# Tuning a minibinder against a Hymenobacter cupin

The target was a cupin domain-containing protein from Hymenobacter.

Target sequence: MRNRHFLPALVLQVFATGAALPSRGQTPAPSSTSSVPGPIFAKGQPAPTANFTGQAWVQGLVDKEDKYSCGAGSVQFAPGARSHWHRHPAGQILLIVEGTAYYQEKGQARRVLYKGDVIKAPAGVEHWHGAAPTTTMTHVAINPDITAVPVVWGRAVTQAEYLGKP

Starting minibinder: SSDYREEVYETEKGGKTFYFVFIRDKDKYFLAVEIEDAKTKEPLSMTVYRISKEKFYFLMKKAEELGIKKIL

Computed backbone of the complex, before any changes:
């Protein structure tokens, strides 16, 4: 999409050295979507914009009508997209199934996670999660108590927080 | 993990904040350029480039030489 060269010139102008870098030193980011045969789960419905920055989608997997004590859903994030800060009164488990994830608990450093990593968000602890700028990201979310309030939403994650600044 | 490295440089120009986000993810090198409105903090754009290792370190060296603020 953007391997058409003008951004490197803009970068050089911001750096004030002026010298146009050889365009051959830049390779377009390969679309990570081409290396994935297809989504492991359906994309589902767009996430509410009130609770997410950027584009995200939610697909229910286990709901109340299935009569299990837990709930489960699949969430896909576009590159750079993330939830707002939030907490799960009964906790939440996140299984990273594709891409590179950012995750942060309030008061802790932002963590970087990959496919196969598991997050066990403690009950009542405020956190956020989303995709790194370099990939889409998909995780399964498991809510261990379907009868509890599933989530209490907070404010948007600032760009500085998303980028790992304390 | 240990194979994910990032460096973030910040500058302000024309009412916009520019973030130059250099990401090394294993043996892949990226530059993400993210722009927000400096007053409202509204995100304006994000463009991600996969770049060569040589360009990655060249551009980071230029950011350092120009004294652009590192905020990582």
């Amino acid at each position: 999409m953007r391997n058409r060269h003008f951004l490197p010139a803009l970068v050089l102008q911001v750096f004030a050295t002026g010298a146009a870098l050889p365009s051959r030193g830049q390779t377009p980011a390969p679309s990570s979507t081409s290396s994935v045969p297809g989504p492991i789960f359906a994309k589902g419905q767009p996430a509410p914009t009130a609770n997410f920055t950027g584009q995200a989608w939610v697909q229910g997997l286990v709901d109340k009508e299935d009569k299990y004590s837990c709930g489960a859903g699949s969430v896909q994030f576009a590159p750079g997209a993330r939830s707002h800060w939030h907490r799960h009164p009964a906790g939440q488990i996140l299984l990273i199934v594709e891409g590179t994830a950012y995750y942060q608990e309030k008061g802790q450093a932002r963590r970087v996670l990959y496919k196969g990593d598991v997050i066990k968000a403690p009950a009542g602890v405020e956190h956020w999660h989303g995709a790194a700028p370099t990939t889409t990201m998909t995780h399964v979310a498991i809510n261990p108590d379907i009868t509890a309030v599933p989530v209490v939403w907070g404010r948007a994650v600032t760009q500085a927080e998303y980028l790992g600044k304390p | 993990s240990s194979d994910y490295r990032e460096e973030v440089y910040e500058t302000e120009k024309g009412g916009k904040t520019f973030y130059f986000v250099f990401i090394r993810d294993k043996d892949k090198y990226f530059l993400a350029v993210e722009i927000e409105d400096a007053k409202t903090k509204e995100p304006l754009s994000m463009t991600v480039y996969r770049i060569s290792k040589e360009k990655f370190y060249f551009l980071m060296k230029k950011a350092e030489e120009l004294g652009i603020k590192k905020i990582l």

However plausible they seem, all structures and binding effects described here were computed, not measured.

## The first strand

Round 1 swapped the binder's Tyr4 to Leu, and predicted binding was sharply reduced. From the first strand, the tyrosine had hydrogen-bonded to target Tyr102 and rested against Tyr102, Val112 and Tyr114. With leucine, the binder could not be placed reliably on the target. Leucine has neither a flat ring nor a hydroxyl, and this aromatic patch probably needed one or both. The starting design remained the incumbent.

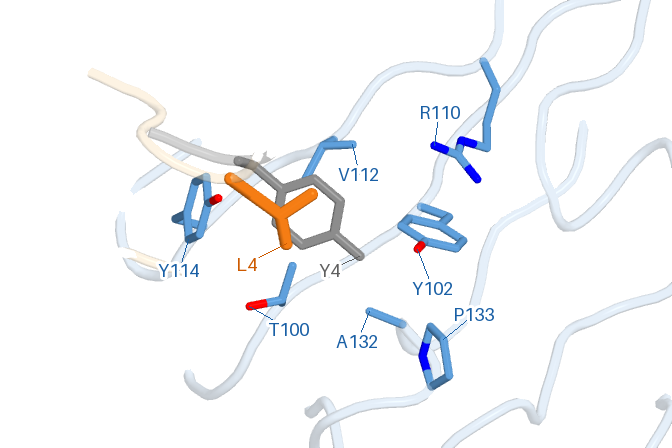
Binder Tyr4 to Leu, with the old side chain gray, the new one orange and target residues, including Tyr102, Val112 and Tyr114, blue. The close-ups each come from a single predicted structure, whose polar contacts are dashed; the text follows the consensus of the predictions, so the two can differ.

## Across the binder's sheet

Round 2 combined Phe20 to Tyr, in the second strand, with Glu34 to Tyr, in the third, and came out ahead in the prediction. Phe20 had touched target Val11, Val14 and Phe15, while Tyr20, in a shifted pose, kept Phe15. Position 34 traded a hydrogen bond to target Gln159 for packing against Gln159 and Leu163, and binder Glu36 took over the bonding to Gln159. Covering the nonpolar leucine with a ring may have helped, but neither swap was tested alone. Both passed into the new incumbent.

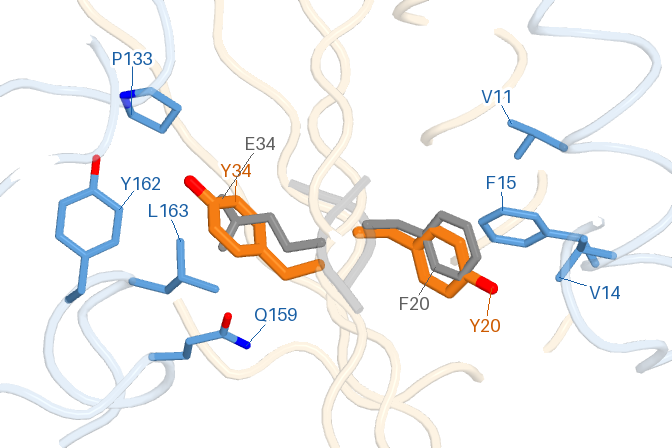
Binder Phe20 to Tyr and Glu34 to Tyr, with target Val11, Val14, Phe15, Gln159 and Leu163.

In round 3, Tyr49 to Arg in the fourth strand improved predicted binding and was carried forward. The tyrosine had lain against target Leu7, whereas the arginine met Leu21. As the pose shifted, binder Leu31 reached target Val14 and binder Phe58 reached target Val11. The benefit may have come from this resettling against the target's hydrophobic helix, since the arginine itself formed no salt bridge.

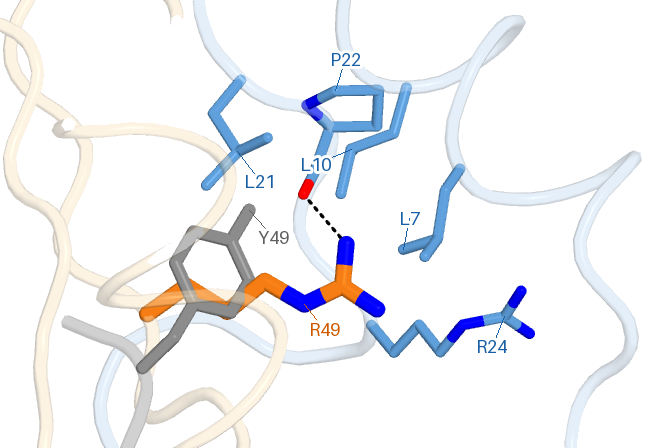
Binder Tyr49 to Arg, with target Leu7, Leu21 and Arg24.

## The terminal loops and the fourth strand

Round 4 paired Ser2 to Met with Ile71 to Asp, in loops at opposite ends of the binder, and underperformed badly in silico. Ser2 had lacked a stable partner, and methionine only grazed target Tyr114. Ile71 had leaned on target Lys165, with which aspartate now formed a salt bridge. The pose moved, however, separating binder Phe18, Tyr19 and Tyr20 from target Gly18, Ala160 and Val14, respectively. A new charge pair was evidently no guarantee of a better interface, and both swaps were dropped.

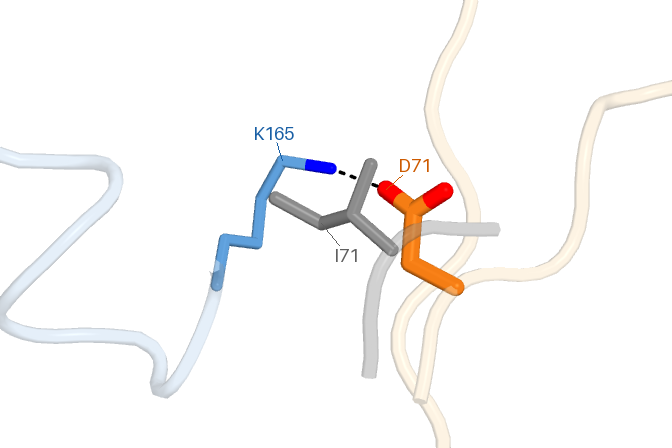
Binder Ile71 to Asp, with target Lys165.

Arg49 to Phe, in round 5, came out behind the incumbent in the prediction. Arginine had touched target Leu21, but phenylalanine found no lasting contact. Binder Tyr4 also lost a backbone hydrogen bond to target Tyr114, and binder Val48 left target Pro133. Having outperformed both tyrosine and phenylalanine in silico, arginine stayed, perhaps because a flexible, polar side chain suited this site better than a rigid ring.

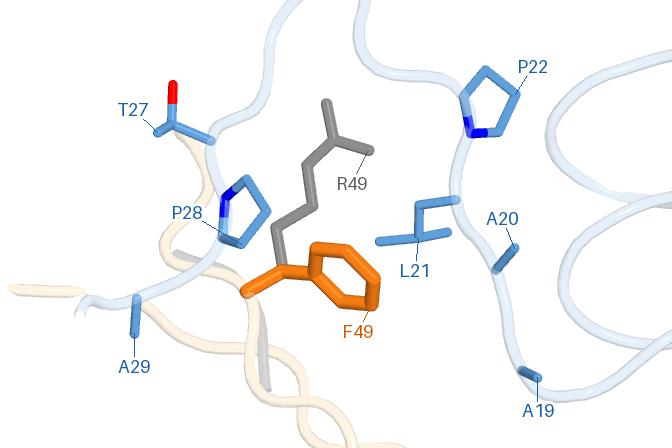
Binder Arg49 to Phe, with target Ala20, Leu21 and Pro22.

Round 6 made two swaps in the binder's C-terminal loop, Ile68 to Val and Ile71 to Glu, and predicted binding was greatly reduced. Position 68 moved from target Phe15 to Leu7, while Glu71 held no contact with target Lys165 despite its opposite charge. The shifted pose shed the same contacts at binder positions 18 to 20 as in round 4. An acid at position 71 was common to both rounds, which made it a suspect without clearing the valine. The incumbent kept both isoleucines.

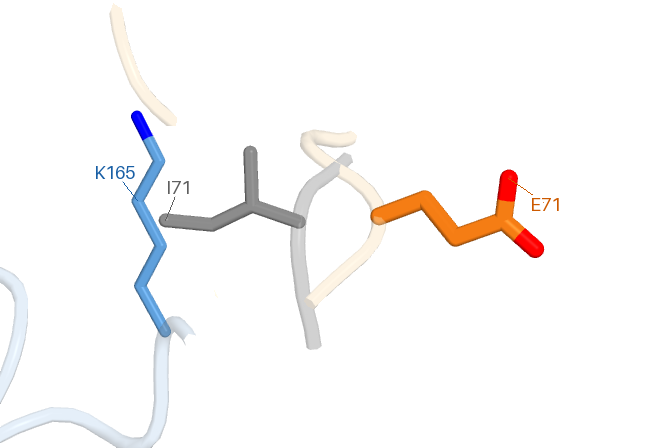
Binder Ile71 to Glu, with target Lys165.

Round 7 tried Ile71 to Arg alone, and it fell far behind in the prediction. Like isoleucine, arginine lay against target Lys165, but it brought positive charge next to positive charge. Repulsion may have contributed, yet it could not account for the acidic variants. A reading that fits all three is that this position preferred an uncharged side chain against the lysine's hydrocarbon stem. Ile71 stayed.

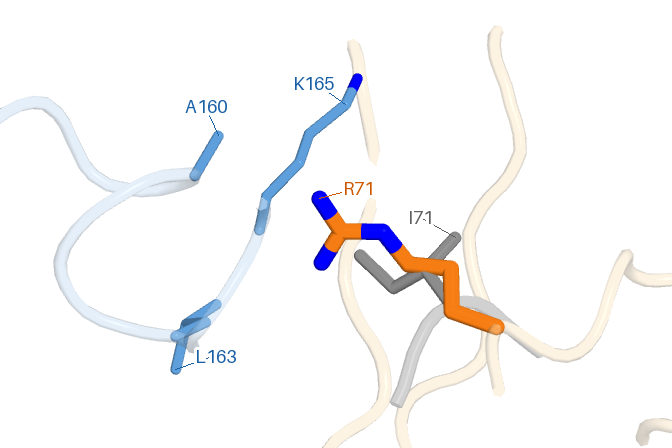
Binder Ile71 to Arg, with target Ala160, Leu163 and Lys165.

## The central strands and their surroundings

With Phe30 to Tyr in round 8, predicted binding was essentially unchanged, and the incumbent stood. Either ring, projecting from the third strand, rested on target Thr134, and the added hydroxyl gained no hydrogen bond to the target. The contacts of binder Tyr4 and Val48 that had vanished in round 5 vanished here too, so their loss alone probably did not explain that earlier setback.

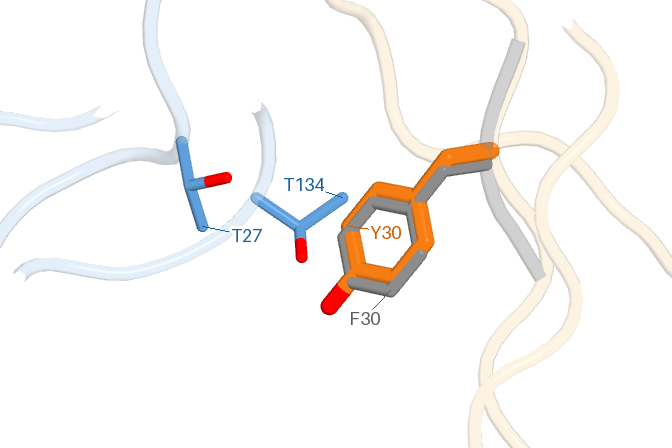
Binder Phe30 to Tyr, with target Thr27 and Thr134.

Round 9 swapped Val21 to Gln in the second strand and outperformed the incumbent in silico. Valine had touched only target Leu163. Glutamine preserved that contact and added a hydrogen bond to target Tyr102, so its longer reach and polar tip plausibly let it serve both neighbors. Binder Val8, Tyr19 and Phe22 also gained contacts with target Leu163, Gln159 and Phe15, respectively, although the salt bridge from binder Glu10 to target Lys165 was among the losses. This design became the incumbent.

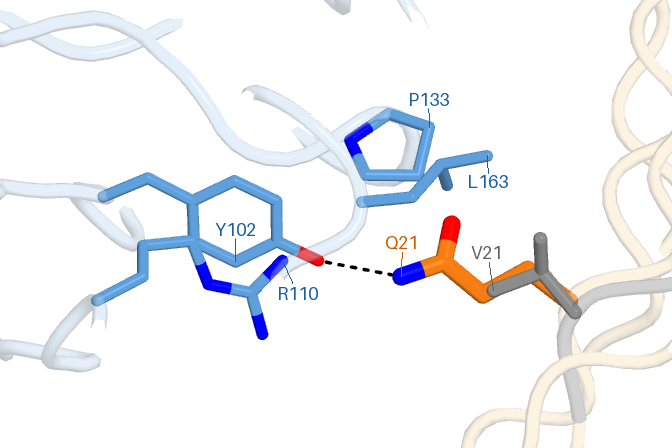
Binder Val21 to Gln, with target Tyr102, Arg110, Pro133 and Leu163.

In round 10, Lys13 to Leu in the first strand came out about level in the prediction and was not adopted. Lysine had met target Thr17, while leucine met Pro8 in an altered pose. Target Phe15 exchanged binder Tyr20, Phe22 and Leu59 for Val33 and Thr47. One hydrophobic arrangement seemed to serve about as well as the other.

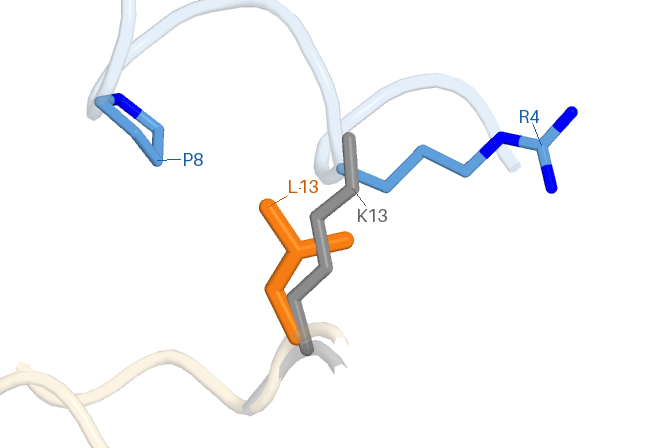
Binder Lys13 to Leu, with the old binder laid onto the new pose and target Arg4 and Pro8 shown.

Round 11 joined Tyr34 to Arg with Leu59 to Met, in the binder's helix, and predicted binding was steeply reduced. Arginine retained the tyrosine's contacts with target Gln159, Tyr162 and Leu163, but sat near the like charge of target Arg82. Methionine touched target Phe15 just as leucine had. Repulsion was therefore the more visible explanation, though the paired swaps left it unproven. Neither was kept.

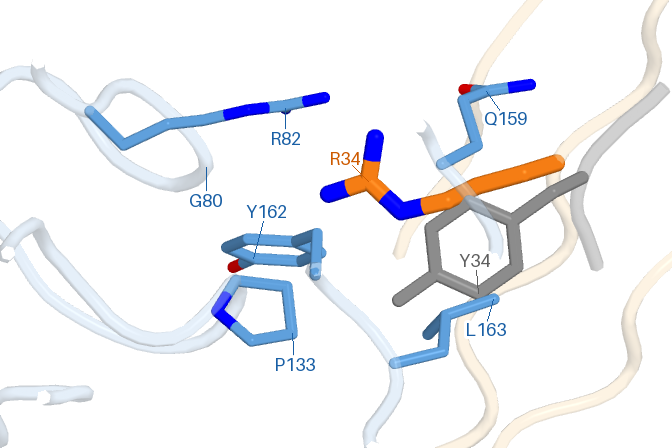
Binder Tyr34 to Arg, with target Arg82, Gln159, Tyr162 and Leu163.

Asp25 to Glu, in the second strand, performed on a par with the incumbent in silico in round 12. The longer acid still lay against target Tyr114, but its hydrogen bond moved from Tyr114 to Thr100. Exchanging one hydroxyl partner for another appeared to be an even trade, and Asp25 remained.

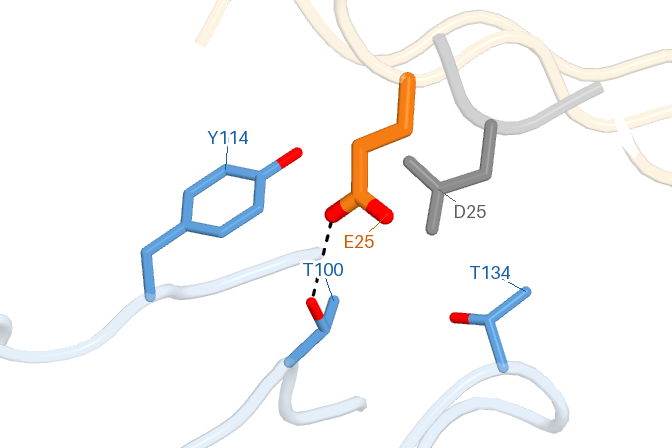
Binder Asp25 to Glu, with target Thr100, Tyr114 and Thr134.

Round 13 changed Tyr19 to Val on the same strand, which reduced predicted binding. Tyrosine had spanned target Gln159 and Leu163, whereas valine reached only Leu163. Binder Val8 and Phe22 also lost the contacts gained in round 9. The smaller side chain probably covered too little of the target's C-terminal helix, and new contacts elsewhere did not compensate. Tyr19 was retained.

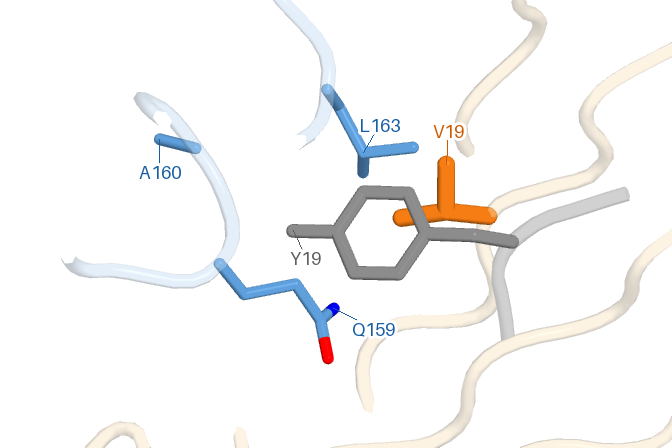
Binder Tyr19 to Val, with target Gln159, Ala160 and Leu163.

Round 14, Phe30 to Lys, underperformed by a wide margin in silico and was discarded. Lysine still touched target Thr134, but the pose shifted: binder Tyr4 no longer rested against target Tyr102, and binder Asp25 lost its hydrogen bond to target Tyr114. Because tyrosine had been tolerated here, a ring at position 30 may have helped seat the sheet in a way that a flexible, charged chain could not.

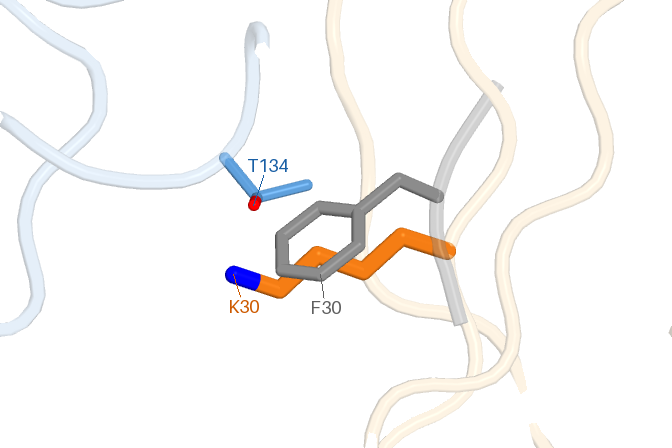
Binder Phe30 to Lys, with target Thr134.

Predicted binding held steady in round 15, when the swap was Met46 to Gln in the fourth strand. Methionine had nestled against the target loop at Pro79 and Gly80, which the similarly sized but more polar glutamine only brushed. Binder Glu10 regained its salt bridge to target Lys165. Either the loop contact mattered little or the changes offset each other, and Met46 stayed.

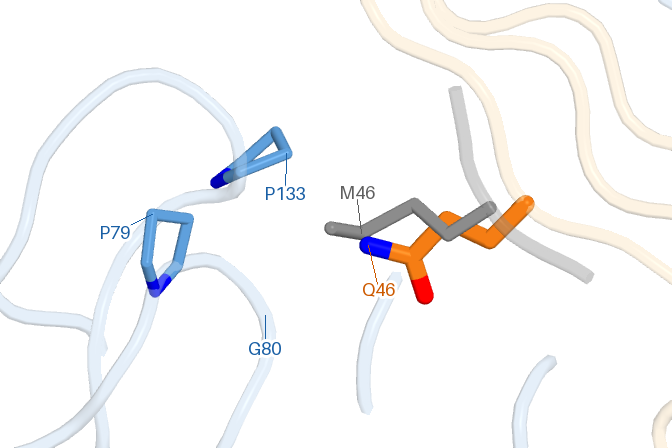
Binder Met46 to Gln, with target Pro79, Gly80 and Pro133.

Round 16 tested Tyr34 to His, which roughly tied with the incumbent in the prediction and did not replace it. The smaller ring kept target Tyr162 and Leu163 but gave up Gln159, which binder Glu36 contacted in the shifted pose. Histidine is aromatic and mostly uncharged at neutral pH, which may explain why it could stand in for tyrosine near target Arg82.

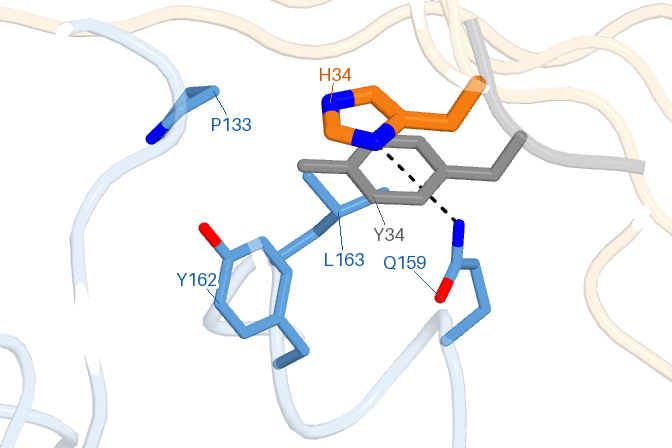
Binder Tyr34 to His, with target Gln159, Tyr162 and Leu163.

## The binder's N-terminal edge and helix

In round 17, Asp3 to Ser left predicted binding about the same. Both residues, in the loop before the first strand, merely skimmed target Tyr114. Although the pose moved, the negative charge at this peripheral site seemed dispensable. The incumbent was unchanged.

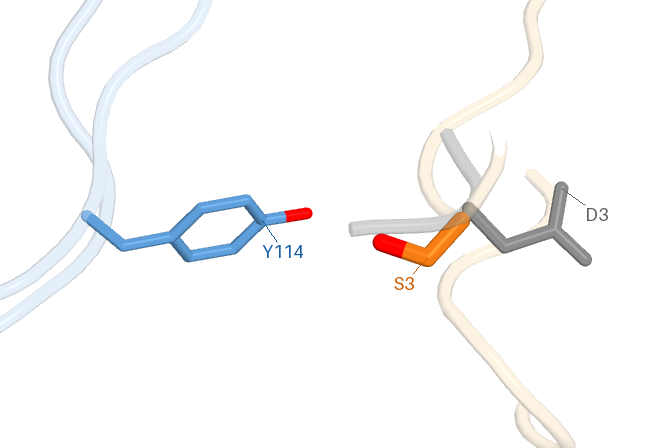
Binder Asp3 to Ser, with target Tyr114.

Round 18 combined Glu6 to Lys, in the first strand, with Leu66 to Ala, in the helix, and came out far behind in the prediction. Glu6 had formed a salt bridge with target Arg110, while Leu66 had made only glancing contact with target Val11. The variant had no dependable placement on the target, so its contacts could not be read. Reversing the charge opposite Arg110 was a likely cause, but trimming the leucine could also have disturbed the binder's own packing. Both swaps were rejected.

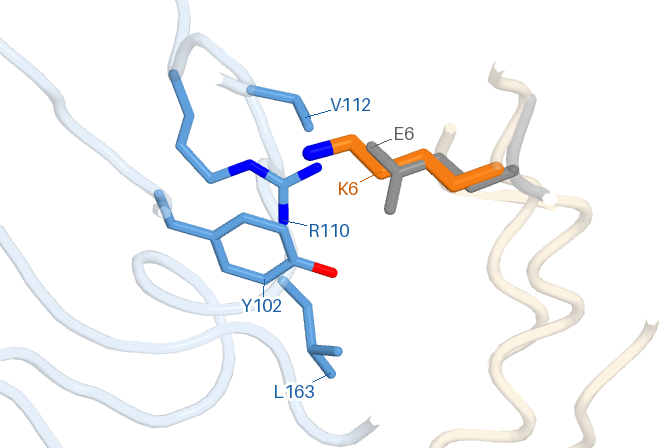
Binder Glu6 to Lys, with the variant laid onto the earlier design's pose and target Tyr102, Arg110 and Val112 shown.

## The interface as a whole

The best design was the incumbent from round 9, carrying Phe20 to Tyr, Val21 to Gln, Glu34 to Tyr and Tyr49 to Arg. It far outperformed the starting design in silico, and its interface was modelled with confidence.

Final minibinder: SSDYREEVYETEKGGKTFYYQFIRDKDKYFLAVYIEDAKTKEPLSMTVRRISKEKFYFLMKKAEELGIKKIL

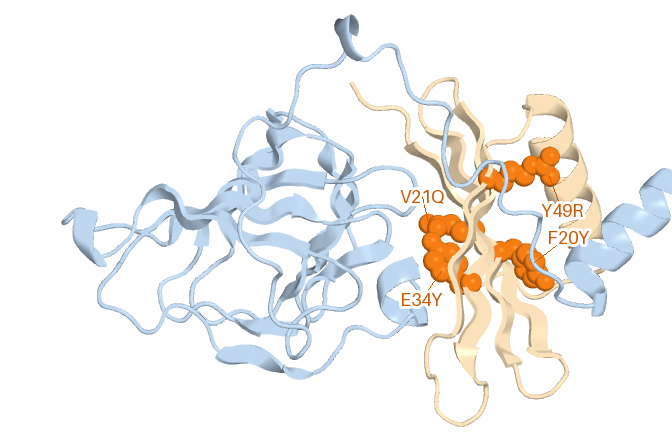
The whole final complex, with the target pale blue, the binder pale orange and the side chains that differ from the start as orange spheres.

Against the target's strand surface of Tyr102, Val112 and Tyr114, the predictions favored packing combined with hydrogen bonding: tyrosine at binder position 4, glutamine at 21 and either acid at 25. Nearby, the best design kept Glu6 opposite target Arg110, and binder position 30 accepted phenylalanine or tyrosine against target Thr134.

Around the target's C-terminal helix, they favored tyrosine at binder position 19, tyrosine or histidine at 34, and nonpolar isoleucine at 71 beside target Lys165. The target's hydrophobic N-terminal helix was met by binder Tyr20, Phe22, Phe58, Leu59, Ala63 and Ile68, although this arrangement varied between poses. Arginine was preferred to an aromatic ring at binder position 49, a preference that its final contacts, against target Gly25 and near the like-charged Arg24, did not explain. Binder positions 3, 13 and 46 tolerated the swaps tried.

The predictions argued against replacing binder Tyr4 or Tyr19 with smaller aliphatic residues, and against positive charge at 30 or 71. Less certainly, because those swaps came in pairs, they also favored avoiding an acid at 71 and keeping positive charge away from positions 6 and 34, which faced the target's arginines.